The target is deoxyribose-phosphate aldolase from Fastidiosibacteraceae, or possibly one domain of that enzyme.

Target sequence: MSIDHNQLAEMVSLIDLTSLNKSDTQASMDQLLQKSVNHLGTVAAVCVYPEFISYIKSKVHSDIAIATVVNFPEGKASLDSVVMEVKNAIKLGADEIDLVIPYTEYLENGSSLDAINMVKAAKELCHDRRLKVIIESGELSPELIQIISRDMINAQADFIKTSTGKTAIGATLEAAKIILQEIALSDRAVGFKASGGIRSYTEALEYIQLARSICGDHYINKQHFRFGVSGLLDKLLNLEPSTSSY

The starting design is a 69-residue minibinder: MDYVEAFKAIVRAFVASGSARRYDAFFAAMVRLYREFLEHEGRDRRLRRYMRRLAYELMRHGLRLAARQ

Predicted complex (target, then binder):
Amino acid sequence: MSIDHNQLAEMVSLIDLTSLNKSDTQASMDQLLQKSVNHLGTVAAVCVYPEFISYIKSKVHSDIAIATVVNFPEGKASLDSVVMEVKNAIKLGADEIDLVIPYTEYLENGSSLDAINMVKAAKELCHDRRLKVIIESGELSPELIQIISRDMINAQADFIKTSTGKTAIGATLEAAKIILQEIALSDRAVGFKASGGIRSYTEALEYIQLARSICGDHYINKQHFRFGVSGLLDKLLNLEPSTSSY
Amino acid sequence: MDYVEAFKAIVRAFVASGSARRYDAFFAAMVRLYREFLEHEGRDRRLRRYMRRLAYELMRHGLRLAARQ
């Protein structure tokens, strides 16, 4: 089946192009930024560790948001530490904050006032910036995914993001379905970000079709739907190679 | 339209069905009705909260049925 340019370009526009490796350097940031604008368009954001924000700030295309991570990946930092991390990321120039909540407290106790308070505090600091909360859905039962999604929506998260990409199980269609169903019942336009293990056009399309079926056609745009990926973009570019030689 | 009674009818029908495989169809019907409710009567915050509570009961029952497999 032939995949047309518009379908590929739409998918590219939903990407948070991610580099979160211990080995990252300014050179790896240059390579990331080079890919962020391509013959299929621009990605929605680049997602990098905070120490690279100042370097990329003057270089990134003006339509591309700078996302970073906080409390990443374990979700075990104190409230005071998270507040300092968020303030620092904003000072450096982050447009979007991907915050790992203390999901292990949900595993232990079935609830977490600390997670709720952390997200409220982070959102207060973010103001108009996007706060994406990482729930680490691959570690959670379906029931906990429901509970956490409701808590995060009520705490004013802008996006619910599935996974850090640092554990064995990243995004799944089962977890996405539960999260998207909680979003569909929300009074707010809460976004969804699928992260971890999405490596082909066909896999990504399944998440888009699921979100469209639950939340409507209007939901598929960069304000509401993102992929957190490091390798998917290269796969999409290879499906329609650039016509500019060479 | 009486949206509360329509929601209750959807919840009762799904519970009576006893079938986890029918959950998606009932959930889709509920979301369509909820969006219509928001458009026409969505200003009433107490009513919105009550309507969402009914929707949560559908979702909880769906998980319980799936776990019985």

The site is a mostly helical surface, taking in the target's Pro142 to Arg150, Lys177 to Leu185, Ile214 and Cys215, with Asp187 on a loop. The binder meets it with its second and third helices. Every structure and outcome here is a computational prediction, and none is a measurement.

## Round 1: Position 31

What does V31L do to the starting design? The binder's Val31, on helix 2, only grazes the target's Ala184, Leu185 and Ile214.

The variant comes out ahead in the prediction and becomes the baseline. Leu31 rests against Ala184, probably because its longer nonpolar side chain spans a gap that valine leaves. The binder's Arg52 also gains contact with Leu185, while its Phe27 loses that contact.

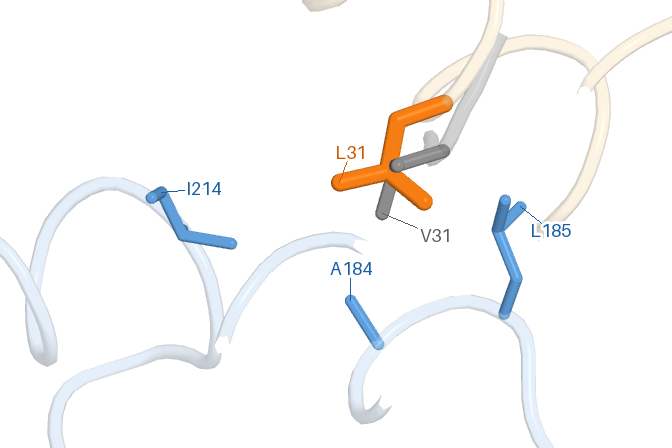
V31L beside the target's Ala184, Leu185 and Ile214, with the old side chain gray, the new one orange and target residues blue. Here and below, any dashes link polar atoms that lie close in one sampled model; only those that persist from model to model count as bonds in the text.

## Round 2: Position 48

How does R48M fare? The binder's Arg48, on helix 3, forms a salt bridge with the target's Asp187.

It falls far behind in the prediction, with no reliable placement on the target. Methionine is long and flexible like arginine but uncharged, so losing the salt bridge is the likely cause.

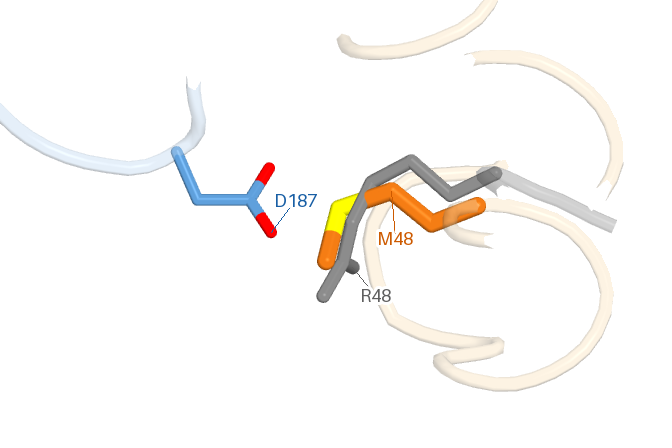
R48M laid onto the baseline's pose, near the target's Asp187.

## Round 3: Position 48

What about R48N, which puts a small polar amide in place of the arginine paired with the target's Asp187?

This too comes out far behind, and its pose is uncertain. Asparagine can donate hydrogen bonds, but it apparently lacks the charge or reach needed here.

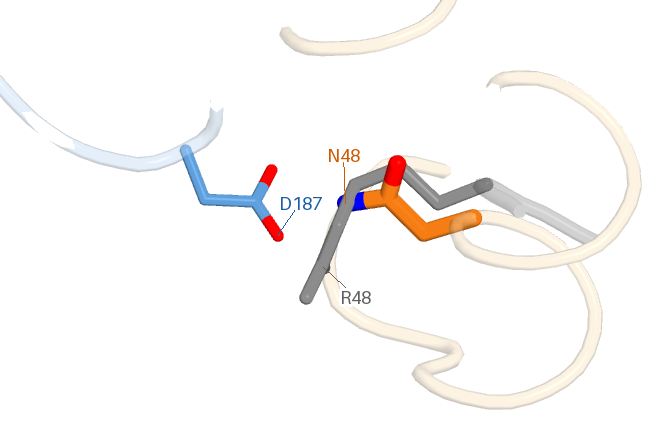
R48N laid onto the baseline's pose, near the target's Asp187.

## Round 4: Positions 31 and 60

What happens with L31F/R60S? The binder's Leu31 sits against the target's Ala184, and its Arg60 just brushes Gln146.

The pair comes out behind in the prediction. Phe31 and Ser60 keep those same contacts, and the binder's Met59 gains one with Leu185. However, its Arg35 loses a hydrogen bond to the target's Ile214 backbone, and its Arg52 slips off Leu185. The bulkier ring may displace the helix, though neither change is tested alone.

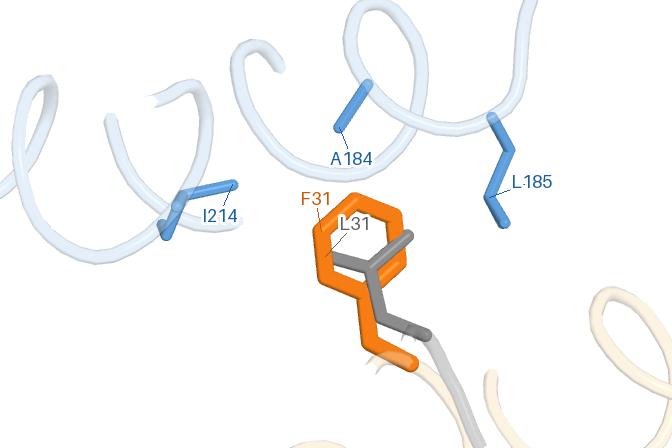
L31F beside the target's Ala184, Leu185 and Ile214.

## Round 5: Position 48

Can leucine, through R48L, stand in for the arginine that bridges to the target's Asp187?

The prediction puts it far behind, without a trustworthy pose. A hydrocarbon side chain offers nothing to a carboxylate, which again suggests that the charge matters.

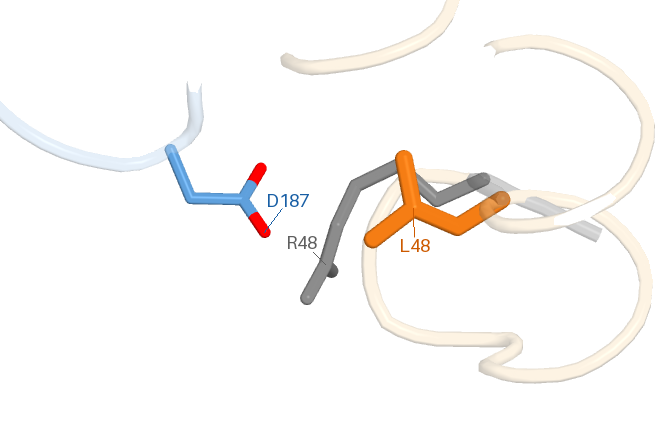
R48L laid onto the baseline's pose, near the target's Asp187.

## Round 6: Position 56

What follows from Y56W? The binder's Tyr56, on helix 3, lies against the target's Arg150 and Leu185.

The design comes out far behind, and no dependable complex emerges. The larger, rigid indole may fit poorly here, but there are no contacts to confirm that.

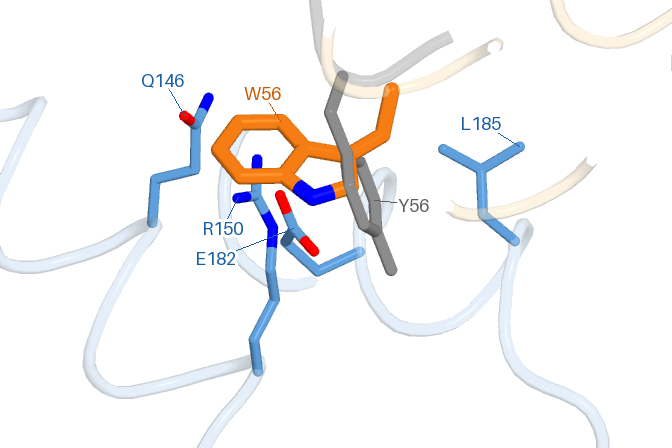
Y56W laid onto the baseline's pose, among the target's Gln146, Arg150, Glu182 and Leu185.

## Round 7: Positions 31 and 60

How does L31W/R60H compare? It replaces the binder's leucine on the target's Ala184 and its arginine at the fringe of Gln146.

It lands far behind in the prediction, with its docking unresolved. Together with round 4, this hints that large rings crowd position 31, although position 60 changes both times.

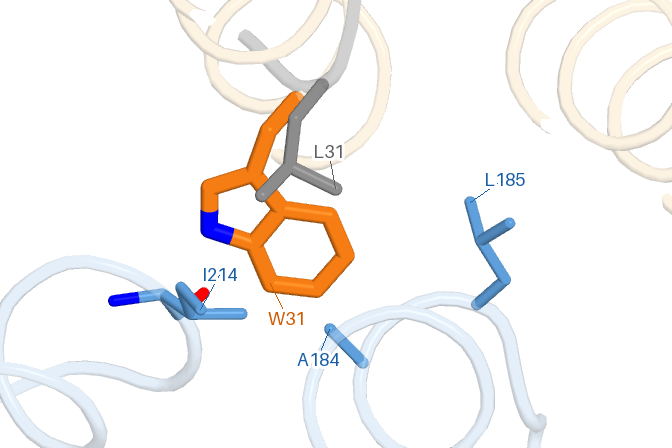
L31W beside the target's Ala184, Leu185 and Ile214.

## Round 8: Position 52

What is the effect of R52Y? The binder's Arg52 both leans on the target's Leu185 and forms a salt bridge with Asp187.

The variant comes out far behind and finds no convincing pose. Tyrosine could offer nonpolar surface to Leu185, but it cannot supply the positive charge that Asp187 seems to need.

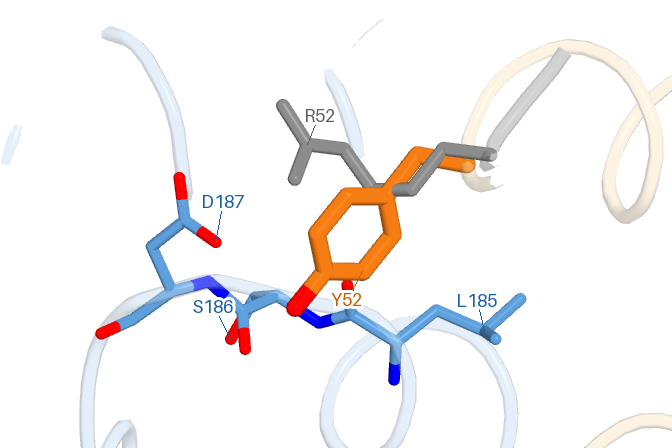
R52Y laid onto the baseline's pose, near the target's Leu185, Ser186 and Asp187.

## Round 9: Position 31

Where does L31Q leave the design? It swaps the leucine resting on the target's Ala184 for a polar residue of similar size.

It ends up far behind in the prediction. Gln31 hydrogen-bonds to the target's Ile214 backbone, and the binder's Tyr56 gains contact with Glu182, but the packing on Ala184 is gone. A new hydrogen bond seemingly cannot repay the loss of a snug nonpolar fit.

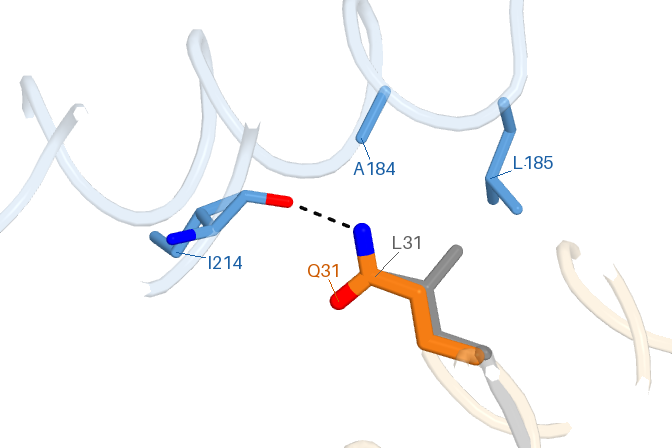
L31Q beside the target's Ala184, Leu185 and Ile214.

## Round 10: Positions 48 and 56

What does R48Y/Y56N bring? The binder's Arg48 pairs with the target's Asp187, while its Tyr56 touches Arg150 and Leu185.

The prediction leaves it far behind, with no secure placement. Losing Arg48 could account for that, given the earlier rounds, so little can be concluded about Asn56.

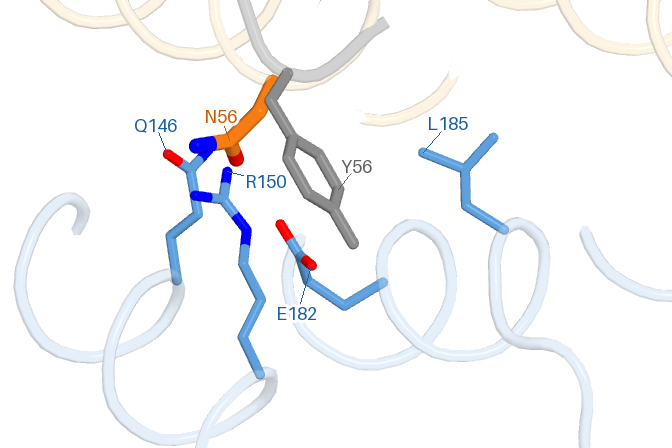
Y56N laid onto the baseline's pose, among the target's Gln146, Arg150, Glu182 and Leu185.

## Round 11: Positions 52 and 56

How do two glutamines do in R52Q/Y56Q? The binder's Arg52 engages the target's Leu185 and Asp187, and its Tyr56 meets Arg150 and Leu185.

They come out far behind, and the pose is again unreliable. As in round 8, position 52 loses its charge, a plausible cause that cannot be separated from the loss of tyrosine.

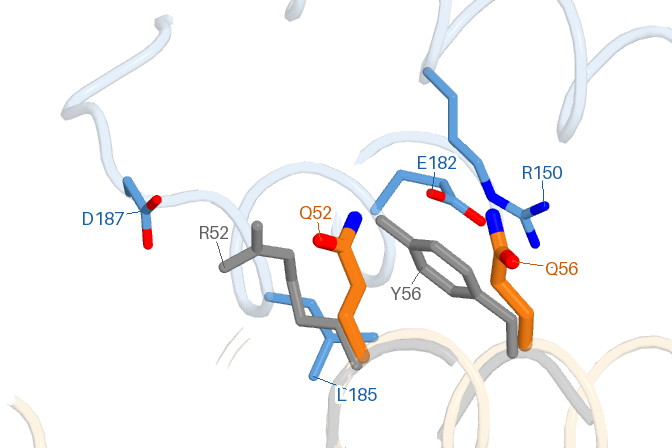
R52Q/Y56Q laid onto the baseline's pose, near the target's Arg150, Glu182, Leu185 and Asp187.

## Round 12: Position 35

What comes of R35S? The binder's Arg35, on helix 2, hydrogen-bonds to the backbone of the target's Ile214.

This change drops far behind in the prediction. Ser35 makes no lasting contact, presumably being too short to reach. The binder's Phe27 picks up the target's Leu185 and its Tyr56 picks up Glu182, evidently without compensating.

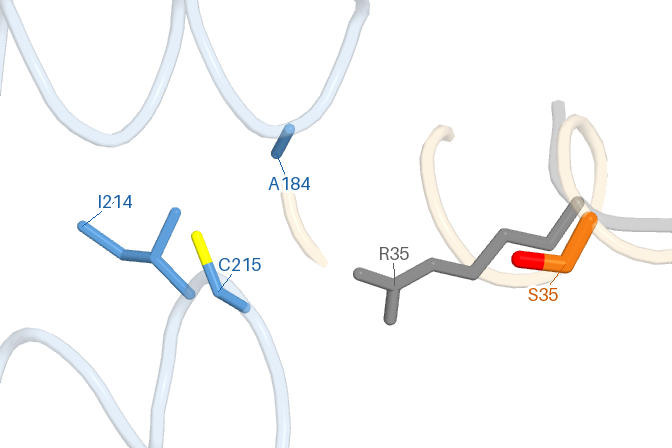
R35S near the target's Ala184, Ile214 and Cys215.

## Round 13: Positions 56 and 63

How does Y56R/L63F turn out? The binder's Tyr56 lies on the target's Arg150 and Leu185, and its Leu63 on Pro142 and Glu143.

The pair comes out ahead in the prediction and is carried forward as the baseline. Arg56 forms a salt bridge with the target's Glu182 and still lies against Arg150, despite their like charges. Phe63 keeps leucine's contacts and extends to Gln146 and Ile178. The binder's Leu31 now also reaches Ile214, while its Met59 trades Gln181 and Glu182 for Gln146. The new charge pair and the broader ring could each help, but their shares are unknown.

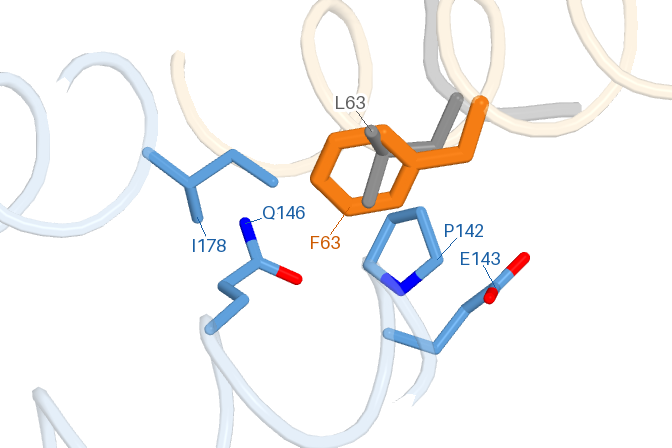
L63F beside the target's Pro142, Glu143, Gln146 and Ile178.

## Round 14: Position 41

What does E41A do? The binder's Glu41, on helix 2, has no persistent contact with the target.

The variant comes out far behind, with no credible pose. The contacts do not explain this, though the glutamate might support the binder's own fold.

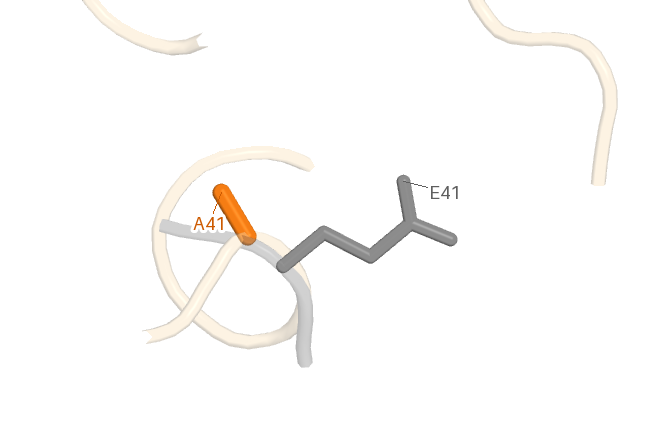
E41A laid onto the baseline's pose, with no target residue close enough to draw.

## Round 15: Position 51

And what of M51L? The binder's Met51, on helix 3, likewise makes no regular contact with the target.

The prediction puts this change ahead, and it joins the baseline. Leu51 also stays clear of the target, but the binder's Met59 gains contact with Ile178. Any benefit is probably indirect, perhaps through how the binder's helices settle together.

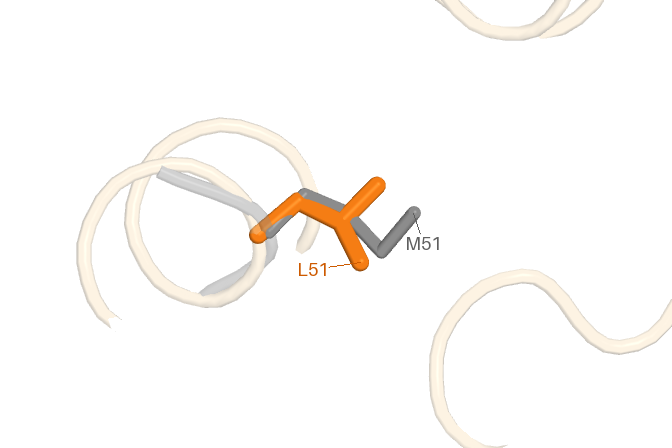
M51L, with no target residue close enough to draw.

## Round 16: Position 29

What happens when A29E adds a negative charge to helix 2? The binder's Ala29 has no consistent contact with the target.

It comes out about level in the prediction, so the baseline stays. Glu29 makes no steady contact either. The binder's Arg56 and Arg60 no longer sit close to the like-charged Arg150 of the target, yet this brings no clear gain.

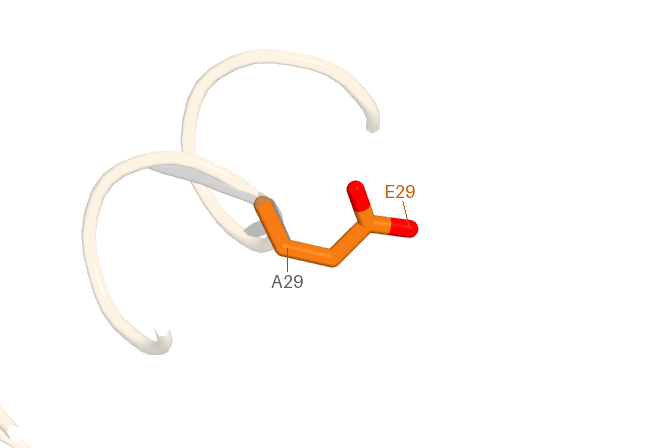
A29E, with no target residue close enough to draw.

## The final design

The best design is the one from round 15, carrying V31L/M51L/Y56R/L63F. It comes out far ahead of the start in the prediction, with a confidently modelled interface.

Final sequence: MDYVEAFKAIVRAFVASGSARRYDAFFAAMLRLYREFLEHEGRDRRLRRYLRRLARELMRHGFRLAARQ

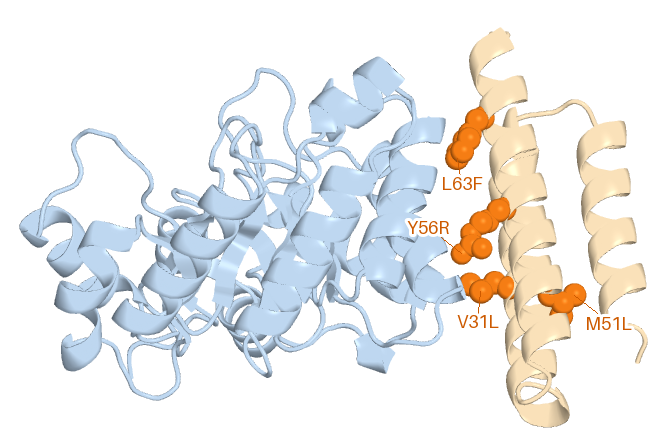
The whole final complex, with the target pale blue, the binder pale orange and the side chains that differ from the start as orange spheres.

What does this target want from a binder? The predictions favor arginines at binder positions 48 and 52, both paired with the target's Asp187, and another at 35 to reach the Ile214 backbone. At 31 they favor a medium-sized nonpolar side chain, leucine, against Ala184 and Ile214. They also favor Arg56 facing Glu182 together with Phe63 over Pro142, Glu143, Gln146 and Ile178, a combination tested only as a pair.

Other parts of the modelled interface are never varied. The binder's Tyr23 and Phe27 meet the target's Gln181, and its Asp24 pairs with Lys177. Its Phe27, Tyr34 and Ala55 surround Leu185, while its Met59 lies on Gln146 and Ile178.

The predictions disfavor neutral residues at 48 or 52, serine at 35, tryptophan at 56, and glutamine or possibly large rings at 31. Positions away from the interface need care too, since the predictions prefer leucine to methionine at 51 and glutamate to alanine at 41.